# Reading an antibody interface with a Clostridium calycin-like protein

An arginine rises from a strand of the target, a positive charge in a neighbourhood of methionine and tyrosine side chains. The target is a calycin-like domain-containing protein from Clostridium, possibly one domain of it, and the binder is an antibody Fv. Every structure and outcome here is predicted, and none rests on a binding measurement.

Target sequence: MKKKAIITVDSSVLNDEEDLIGVVTPGEFYKIDDGFKVEYEETQLSGMEGTKTTIIIREKSFDLIREGTTETKMEFQSNVTTVSMYKTPYGILDVNIHTKKLDINVNENGGSISAIYMLEIGEQPAIKTNLTINIKAD

Starting design: VH: QVQLVQSGAEVKKPGSSVKVSCKASGYTISKEAVHWVRQAPGQGLEWIGYINPKYGRIEYNQNFKDKATITADESTNTAYMELSSLRSEDTAFYFCARGDFYLFYWGQGTTVTVSS VL: DIQLTQSPSSLSASVGDRVTMSCKSSQSLSFFDFGMDPLAWYQQKPGKAPKLLIYWASTLHSGVPSRFSGSGSGTDFTLTISSLQPEDIATYYCHQALFTQTFGGGTKLEIK

Numbering runs sequentially along each chain rather than by an antibody scheme. Binder residues are marked heavy or light; unmarked residues belong to the target. Each variant is compared with the parent sequence, the best design up to that point.

## Heavy Tyr55Arg and light Ser30Asn

Problem: What follows from combining heavy Tyr55Arg in CDR-H2 with light Ser30Asn in CDR-L1?

Solution: The variant underperforms in silico and is set aside. Heavy Tyr55 lies against Met85 and hydrogen-bonds to Asp94, while light Ser30 only grazes Ser46 and Gly47. Arginine could in principle pair with Asp94, but the variant cannot be placed reliably on the target, and neither replacement can be blamed alone.

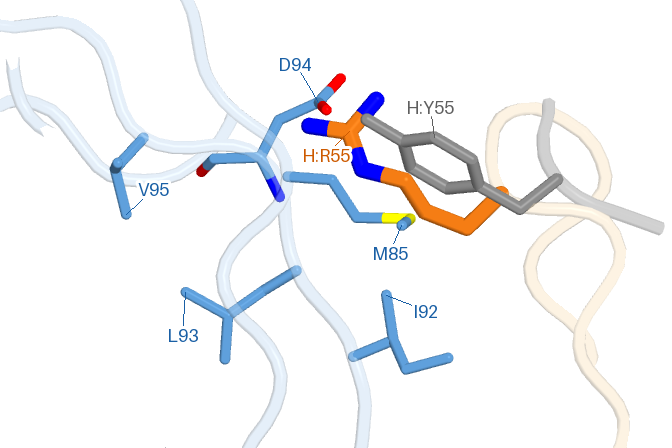
Heavy Tyr55Arg near Met85, Ile92 and Asp94, with the variant laid onto the parent's pose, the old side chain gray, the new one orange and target residues blue. The close-ups each come from a single predicted structure, whose polar contacts are dashed; the text counts only contacts that most of the models share.

## Light Asp33Pro

Problem: How does proline fare in place of light Asp33, in CDR-L1?

Solution: In silico it underperforms, so the aspartate stays. Light Asp33 forms a salt bridge with Arg66, hydrogen-bonds to Tyr86 and nestles against Met48 and Met74. Proline lacks the carboxylate and constrains the backbone. Either could matter, but the predicted pose is too uncertain to say.

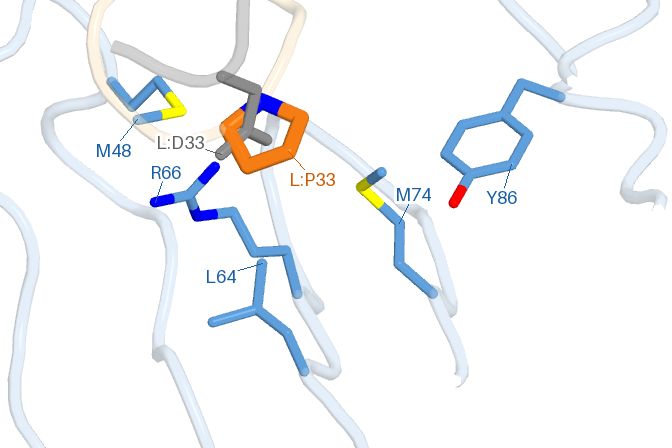
Light Asp33Pro with Met48, Arg66, Met74 and Tyr86.

## Heavy Glu32Tyr and light Phe32Leu

Problem: What happens when heavy Glu32Tyr in CDR-H1 accompanies light Phe32Leu in CDR-L1?

Solution: The pair outperforms the parent sequence in silico, and both replacements are carried forward. Heavy Glu32 hydrogen-bonds to the backbone of Glu123 but brings like charges together; tyrosine gives up that bond and packs there uncharged.

Light Leu32 retains phenylalanine's contacts with Val9, Ser11 and Ile21 and its backbone bond to Ser46. It trades Asp10 and Leu131 for Val23 and adds a backbone hydrogen bond to Ser11. Heavy Asn52 also gains a bond to the Ile92 backbone. Less repulsion and a better fit are both plausible, and the credit cannot be divided.

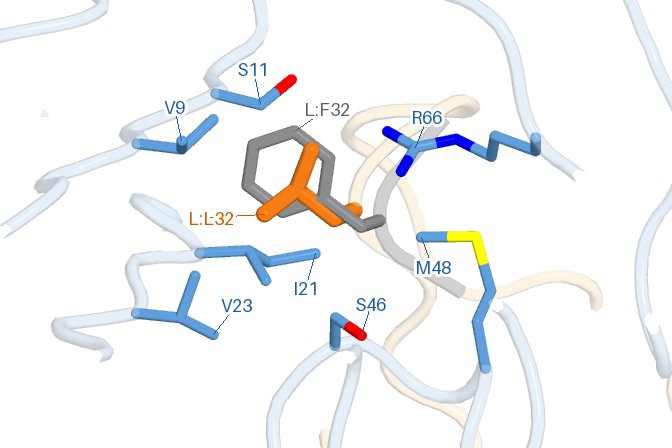
Light Phe32Leu with Val9, Ser11, Ile21, Val23 and Ser46.

## Heavy Tyr102Phe

Problem: What does removing a hydroxyl from CDR-H3, through heavy Tyr102Phe, do?

Solution: This variant underperforms in silico, and tyrosine remains. Both rings rest on Gln124, so the contacts leave the difference unexplained.

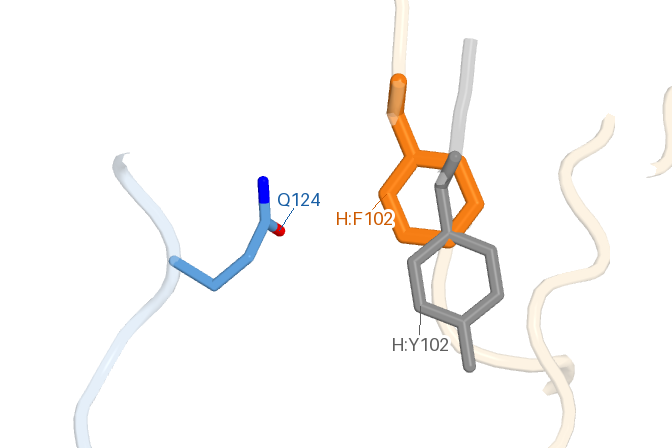
Heavy Tyr102Phe beside Gln124.

## Heavy Arg98Pro

Problem: How does the design respond to heavy Arg98Pro, at the base of CDR-H3?

Solution: It underperforms by a wide margin in silico and is dropped. Heavy Arg98 makes a salt bridge with Glu123, whereas proline finds no lasting partner. Light Phe34 gains Leu93 and Leu119, but heavy Phe104 leaves Glu123 and light Tyr55 leaves Pro125. The lost charge pair probably matters, and proline may also distort the loop.

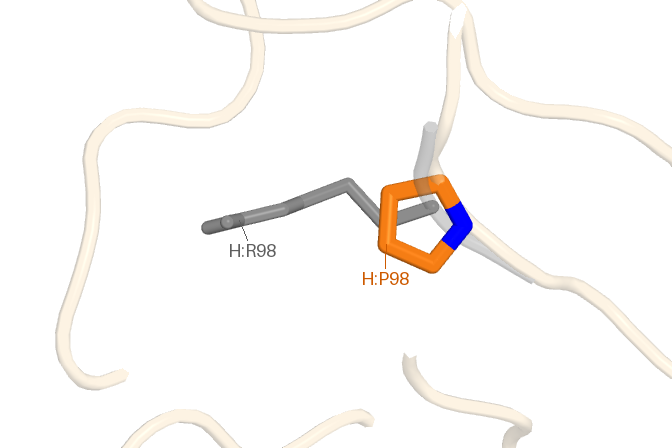
Heavy Arg98Pro, with the old binder laid onto the new pose and no target residue near enough to draw.

## Light Phe31His

Problem: What comes of a smaller, more polar ring in CDR-L1, light Phe31His?

Solution: Histidine outperforms phenylalanine in silico and joins the parent sequence. It keeps the packing on Gly47 and Met48 but lets go of Tyr86. Elsewhere heavy Phe101 gains Ile121, heavy Phe104 loses Glu123, and heavy Asp100 approaches the like charge of Glu123. These mixed shifts offer no clear cause.

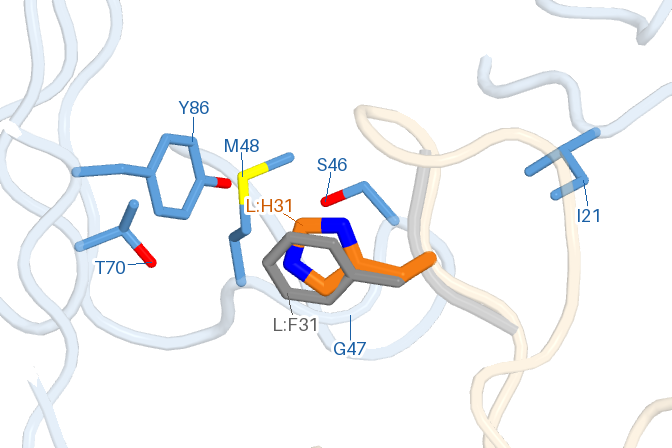
Light Phe31His with Gly47, Met48 and Tyr86.

## Light Gly35Ala

Problem: What is the effect of adding a methyl group to CDR-L1 with light Gly35Ala?

Solution: In silico the variant outperforms its parent, so alanine is kept. Glycine merely brushes Ser11, Val13 and Ile21, while alanine settles against Ser12, and heavy Phe104 regains Glu123. The methyl may fill a small gap along this strand and make the loop less flexible.

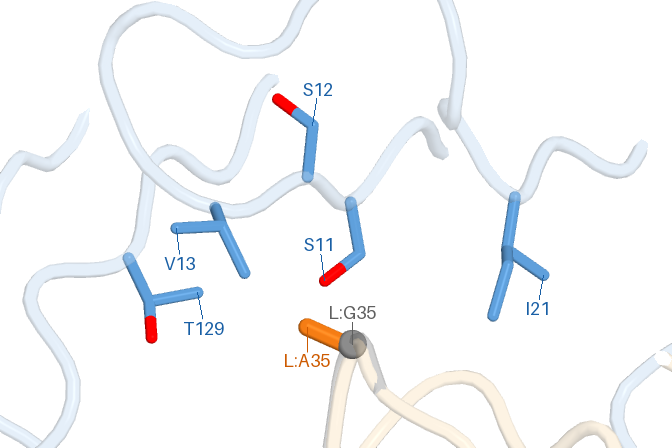
Light Gly35Ala with Ser11, Ser12, Val13 and Ile21.

## Heavy Arg57His

Problem: How does heavy Arg57His, in CDR-H2, compare?

Solution: It outperforms the parent sequence in silico and is adopted. By this stage heavy Arg57 lies on Ile92 and hydrogen-bonds to the Pro89 backbone, but sits near the positive Lys87. Histidine, usually neutral, keeps only the Ile92 packing. Tyr90 loses light Phe99 while gaining heavy Tyr50, heavy Glu59 and a backbone hydrogen bond from heavy Asp100. Relief of repulsion and a snugger seat for Tyr90 likely outweigh the losses.

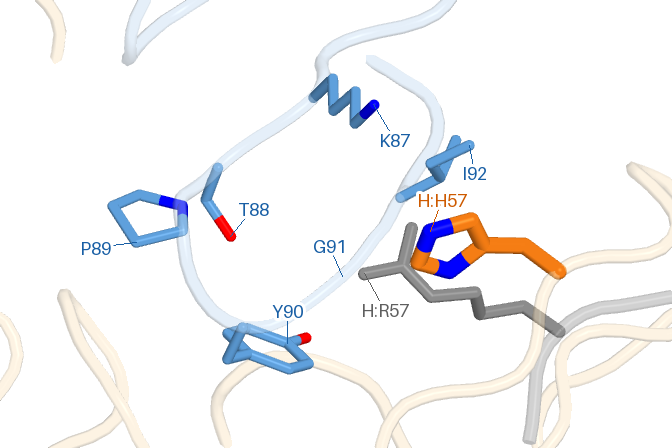
Heavy Arg57His with Lys87, Pro89, Tyr90 and Ile92.

## Light Tyr55Phe

Problem: What does light Tyr55Phe, in the framework beside CDR-L2, change?

Solution: The two perform about equally in silico, and the parent sequence stands. Either ring lies against Pro125, which suggests that the hydroxyl contributes little.

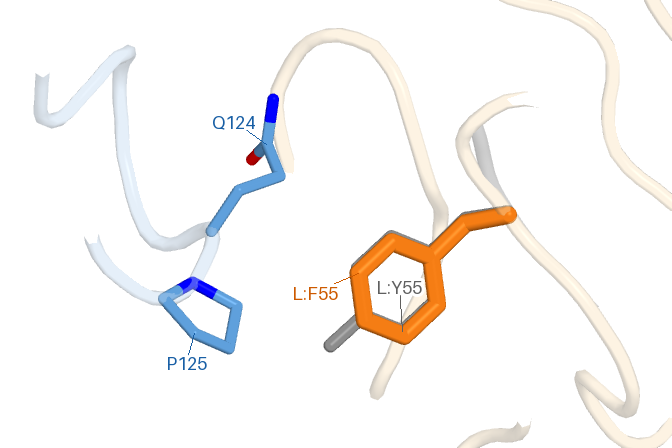
Light Tyr55Phe with Gln124 and Pro125.

## Heavy Phe101Tyr and light Leu32Tyr

Problem: How do two new tyrosines fare, heavy Phe101Tyr in CDR-H3 and light Leu32Tyr in CDR-L1?

Solution: Together they underperform heavily in silico, and neither is retained. Heavy Phe101 touches Thr88, Tyr90, Leu93 and Ile121; tyrosine keeps only Leu93. Light Tyr32 reaches further than leucine, hydrogen-bonding to Tyr40 and Glu42, but loses the backbone bond to Ser46. Heavy Tyr50, Glu59 and Asp100 all release Tyr90. A hydroxyl may suit the largely nonpolar surroundings of heavy position 101 poorly, though either replacement could be responsible.

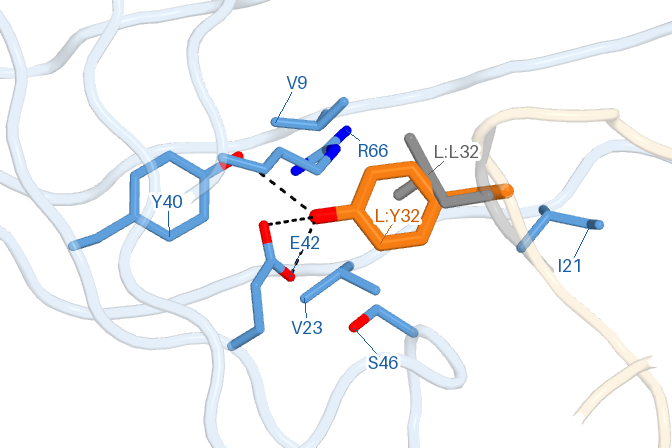
Light Leu32Tyr with Val9, Val23, Tyr40, Glu42 and Ser46.

## Light Asp33Ser

Problem: What results from light Asp33Ser, a small, neutral, polar replacement in CDR-L1?

Solution: Serine underperforms aspartate in silico and is not kept. It hydrogen-bonds to Arg66 and Tyr86, but the salt bridge and its packing on Met48 and Met74 disappear. Neutral hydrogen bonds apparently cannot make up for the lost charge and packing.

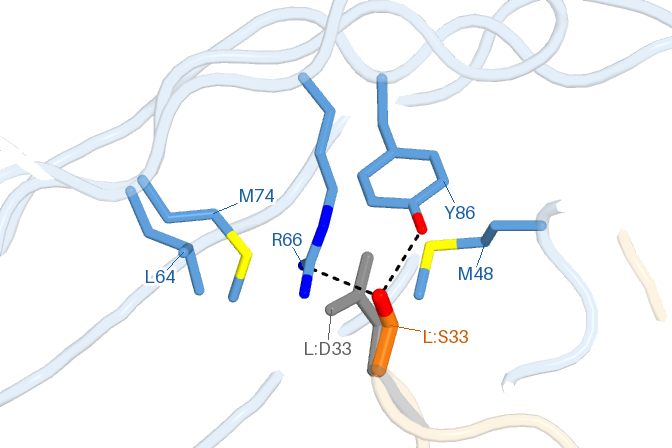
Light Asp33Ser with Met48, Arg66, Met74 and Tyr86.

## Heavy Tyr50Pro and heavy Tyr55Leu

Problem: What happens to CDR-H2 with heavy Tyr50Pro and heavy Tyr55Leu together?

Solution: The combination underperforms in silico, leaving both tyrosines in place. Heavy Tyr50 covers Tyr90 and Gly91 and hydrogen-bonds to the Ile92 backbone, while proline scarcely reaches Tyr90. Heavy Leu55 preserves the packing on Met85 and Ile92 but cannot bond to Asp94. Heavy Glu59 and Asp100 lose Tyr90 as well. Both replacements remove polar contacts, so both may contribute.

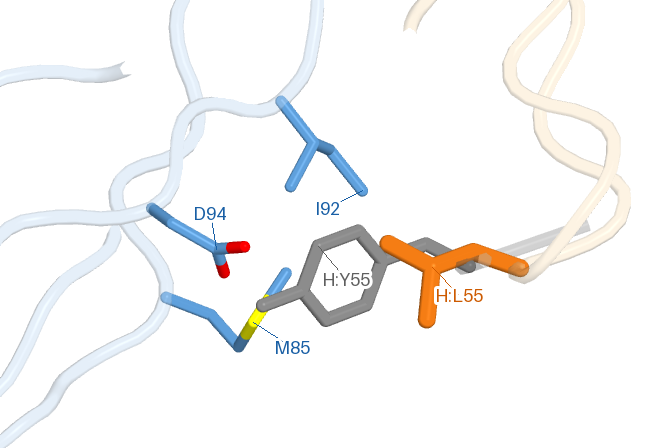
Heavy Tyr55Leu with Met85, Ile92 and Asp94.

## Light Asp33Ile

Problem: How does a hydrophobic side chain do in CDR-L1, with light Asp33Ile?

Solution: The variant underperforms in silico, and aspartate stays. Isoleucine packs against the same Met48, Arg66, Met74 and Tyr86, yet makes neither the salt bridge nor the hydrogen bond. Serine offers hydrogen bonds, isoleucine offers packing, and both fall short, as does proline. Their common lack is a negative charge, which Arg66 appears to need.

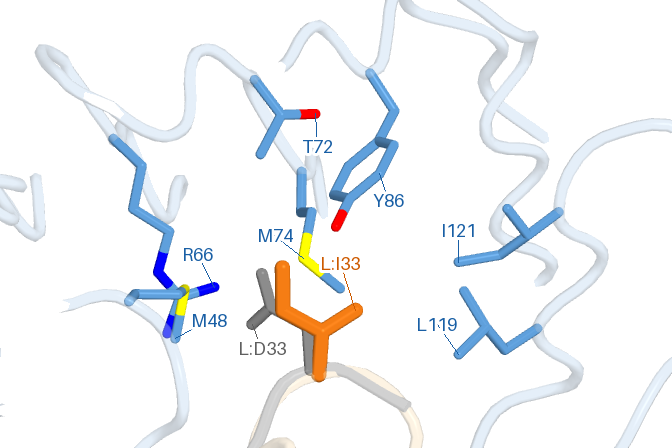
Light Asp33Ile with Met48, Arg66, Met74 and Tyr86.

## Light Tyr55Lys

Problem: What does a positive charge in the framework, light Tyr55Lys, bring?

Solution: Lysine underperforms in silico and is discarded. Where tyrosine rests on Pro125, lysine only skims Gln124 and Pro125, and heavy Asp100 and light Gln101 lose hold of Tyr90. Since phenylalanine serves about as well as tyrosine, the useful feature is probably a flat ring against the proline.

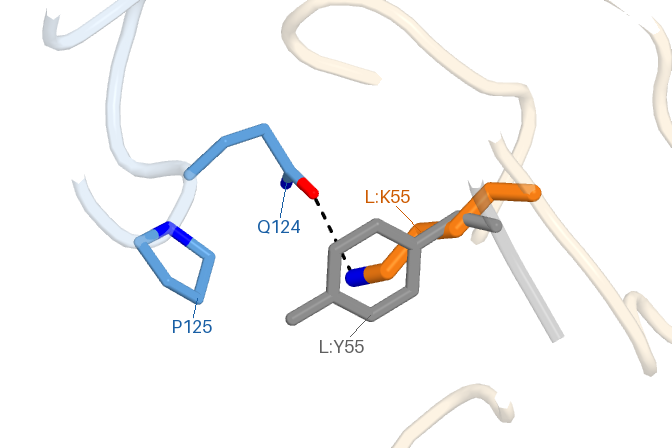
Light Tyr55Lys with Gln124 and Pro125.

## Heavy Tyr102Asn

Problem: How does a short amide compare in CDR-H3, with heavy Tyr102Asn?

Solution: In silico it underperforms, so the parent sequence is unchanged. Asparagine exchanges packing on Gln124 for a hydrogen bond to it. Heavy Asp100 shifts from Tyr90 and Leu93 toward Glu123 and Gln124, and heavy Arg98 loses its salt bridge. Given the phenylalanine result, this position may need both ring and hydroxyl.

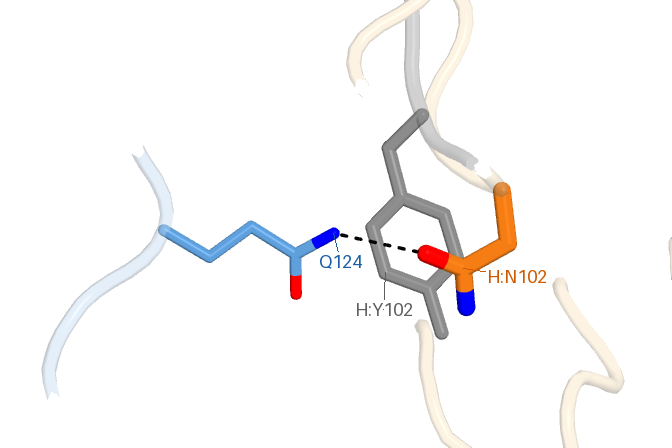
Heavy Tyr102Asn beside Gln124.

## Light His31Trp

Problem: What follows from enlarging a ring in CDR-L1 with light His31Trp?

Solution: Tryptophan roughly matches histidine in silico, and histidine is retained. The larger ring leaves Gly47 and Met48 to pack on Tyr86 and Thr88, hydrogen-bonding to Tyr86. Heavy Tyr50 loses Tyr90 and light Tyr55 loses Pro125, so gains and losses seem to cancel.

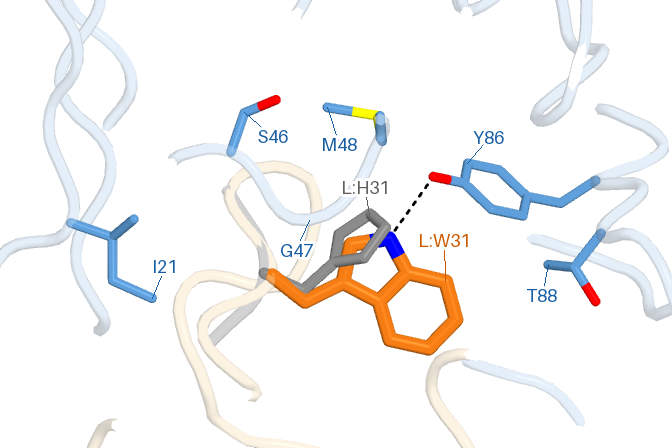
Light His31Trp with Gly47, Met48, Tyr86 and Thr88.

## The resulting design

The best design carries heavy Glu32Tyr and Arg57His with light Phe31His, Phe32Leu and Gly35Ala. It outperforms the starting design by a large margin in silico, and its interface is predicted with confidence.

Final design: VH: QVQLVQSGAEVKKPGSSVKVSCKASGYTISKYAVHWVRQAPGQGLEWIGYINPKYGHIEYNQNFKDKATITADESTNTAYMELSSLRSEDTAFYFCARGDFYLFYWGQGTTVTVSS VL: DIQLTQSPSSLSASVGDRVTMSCKSSQSLSHLDFAMDPLAWYQQKPGKAPKLLIYWASTLHSGVPSRFSGSGSGTDFTLTISSLQPEDIATYYCHQALFTQTFGGGTKLEIK

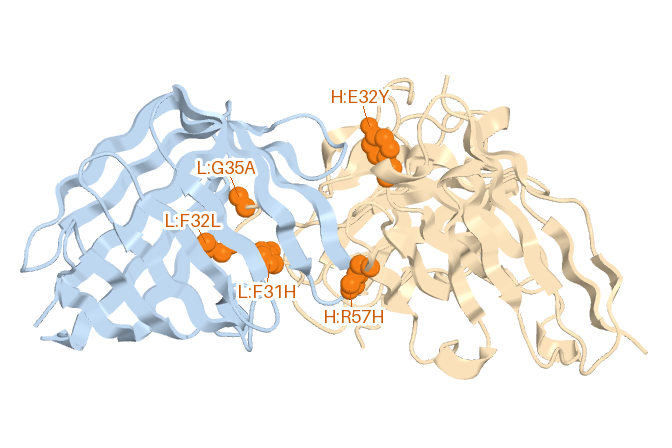
The whole final complex, with the target pale blue, the binder pale orange and side chains that differ from the start as orange spheres.

## What this target wants

The predictions favor matched charges: aspartate at light 33 for Arg66, arginine at heavy 98 for Glu123, and a largely neutral histidine at heavy 57 near Lys87. They also favor tyrosine at heavy 102 against Gln124, tyrosine or phenylalanine at light 55 on Pro125, alanine at light 35, and histidine or tryptophan at light 31.

With less certainty, because these positions change only in pairs, they favor leucine at light 32 among Val9, Ser11 and Val23, phenylalanine at heavy 101 against Leu93 and Ile121, and tyrosines at heavy 32, 50 and 55, facing Glu123, Tyr90 and Asp94 respectively.

The predictions weigh against proline or other neutral residues in place of those salt bridges, against giving up the rings on Gln124 and Pro125, and, more tentatively, against loosening the heavy chain's hold on Tyr90.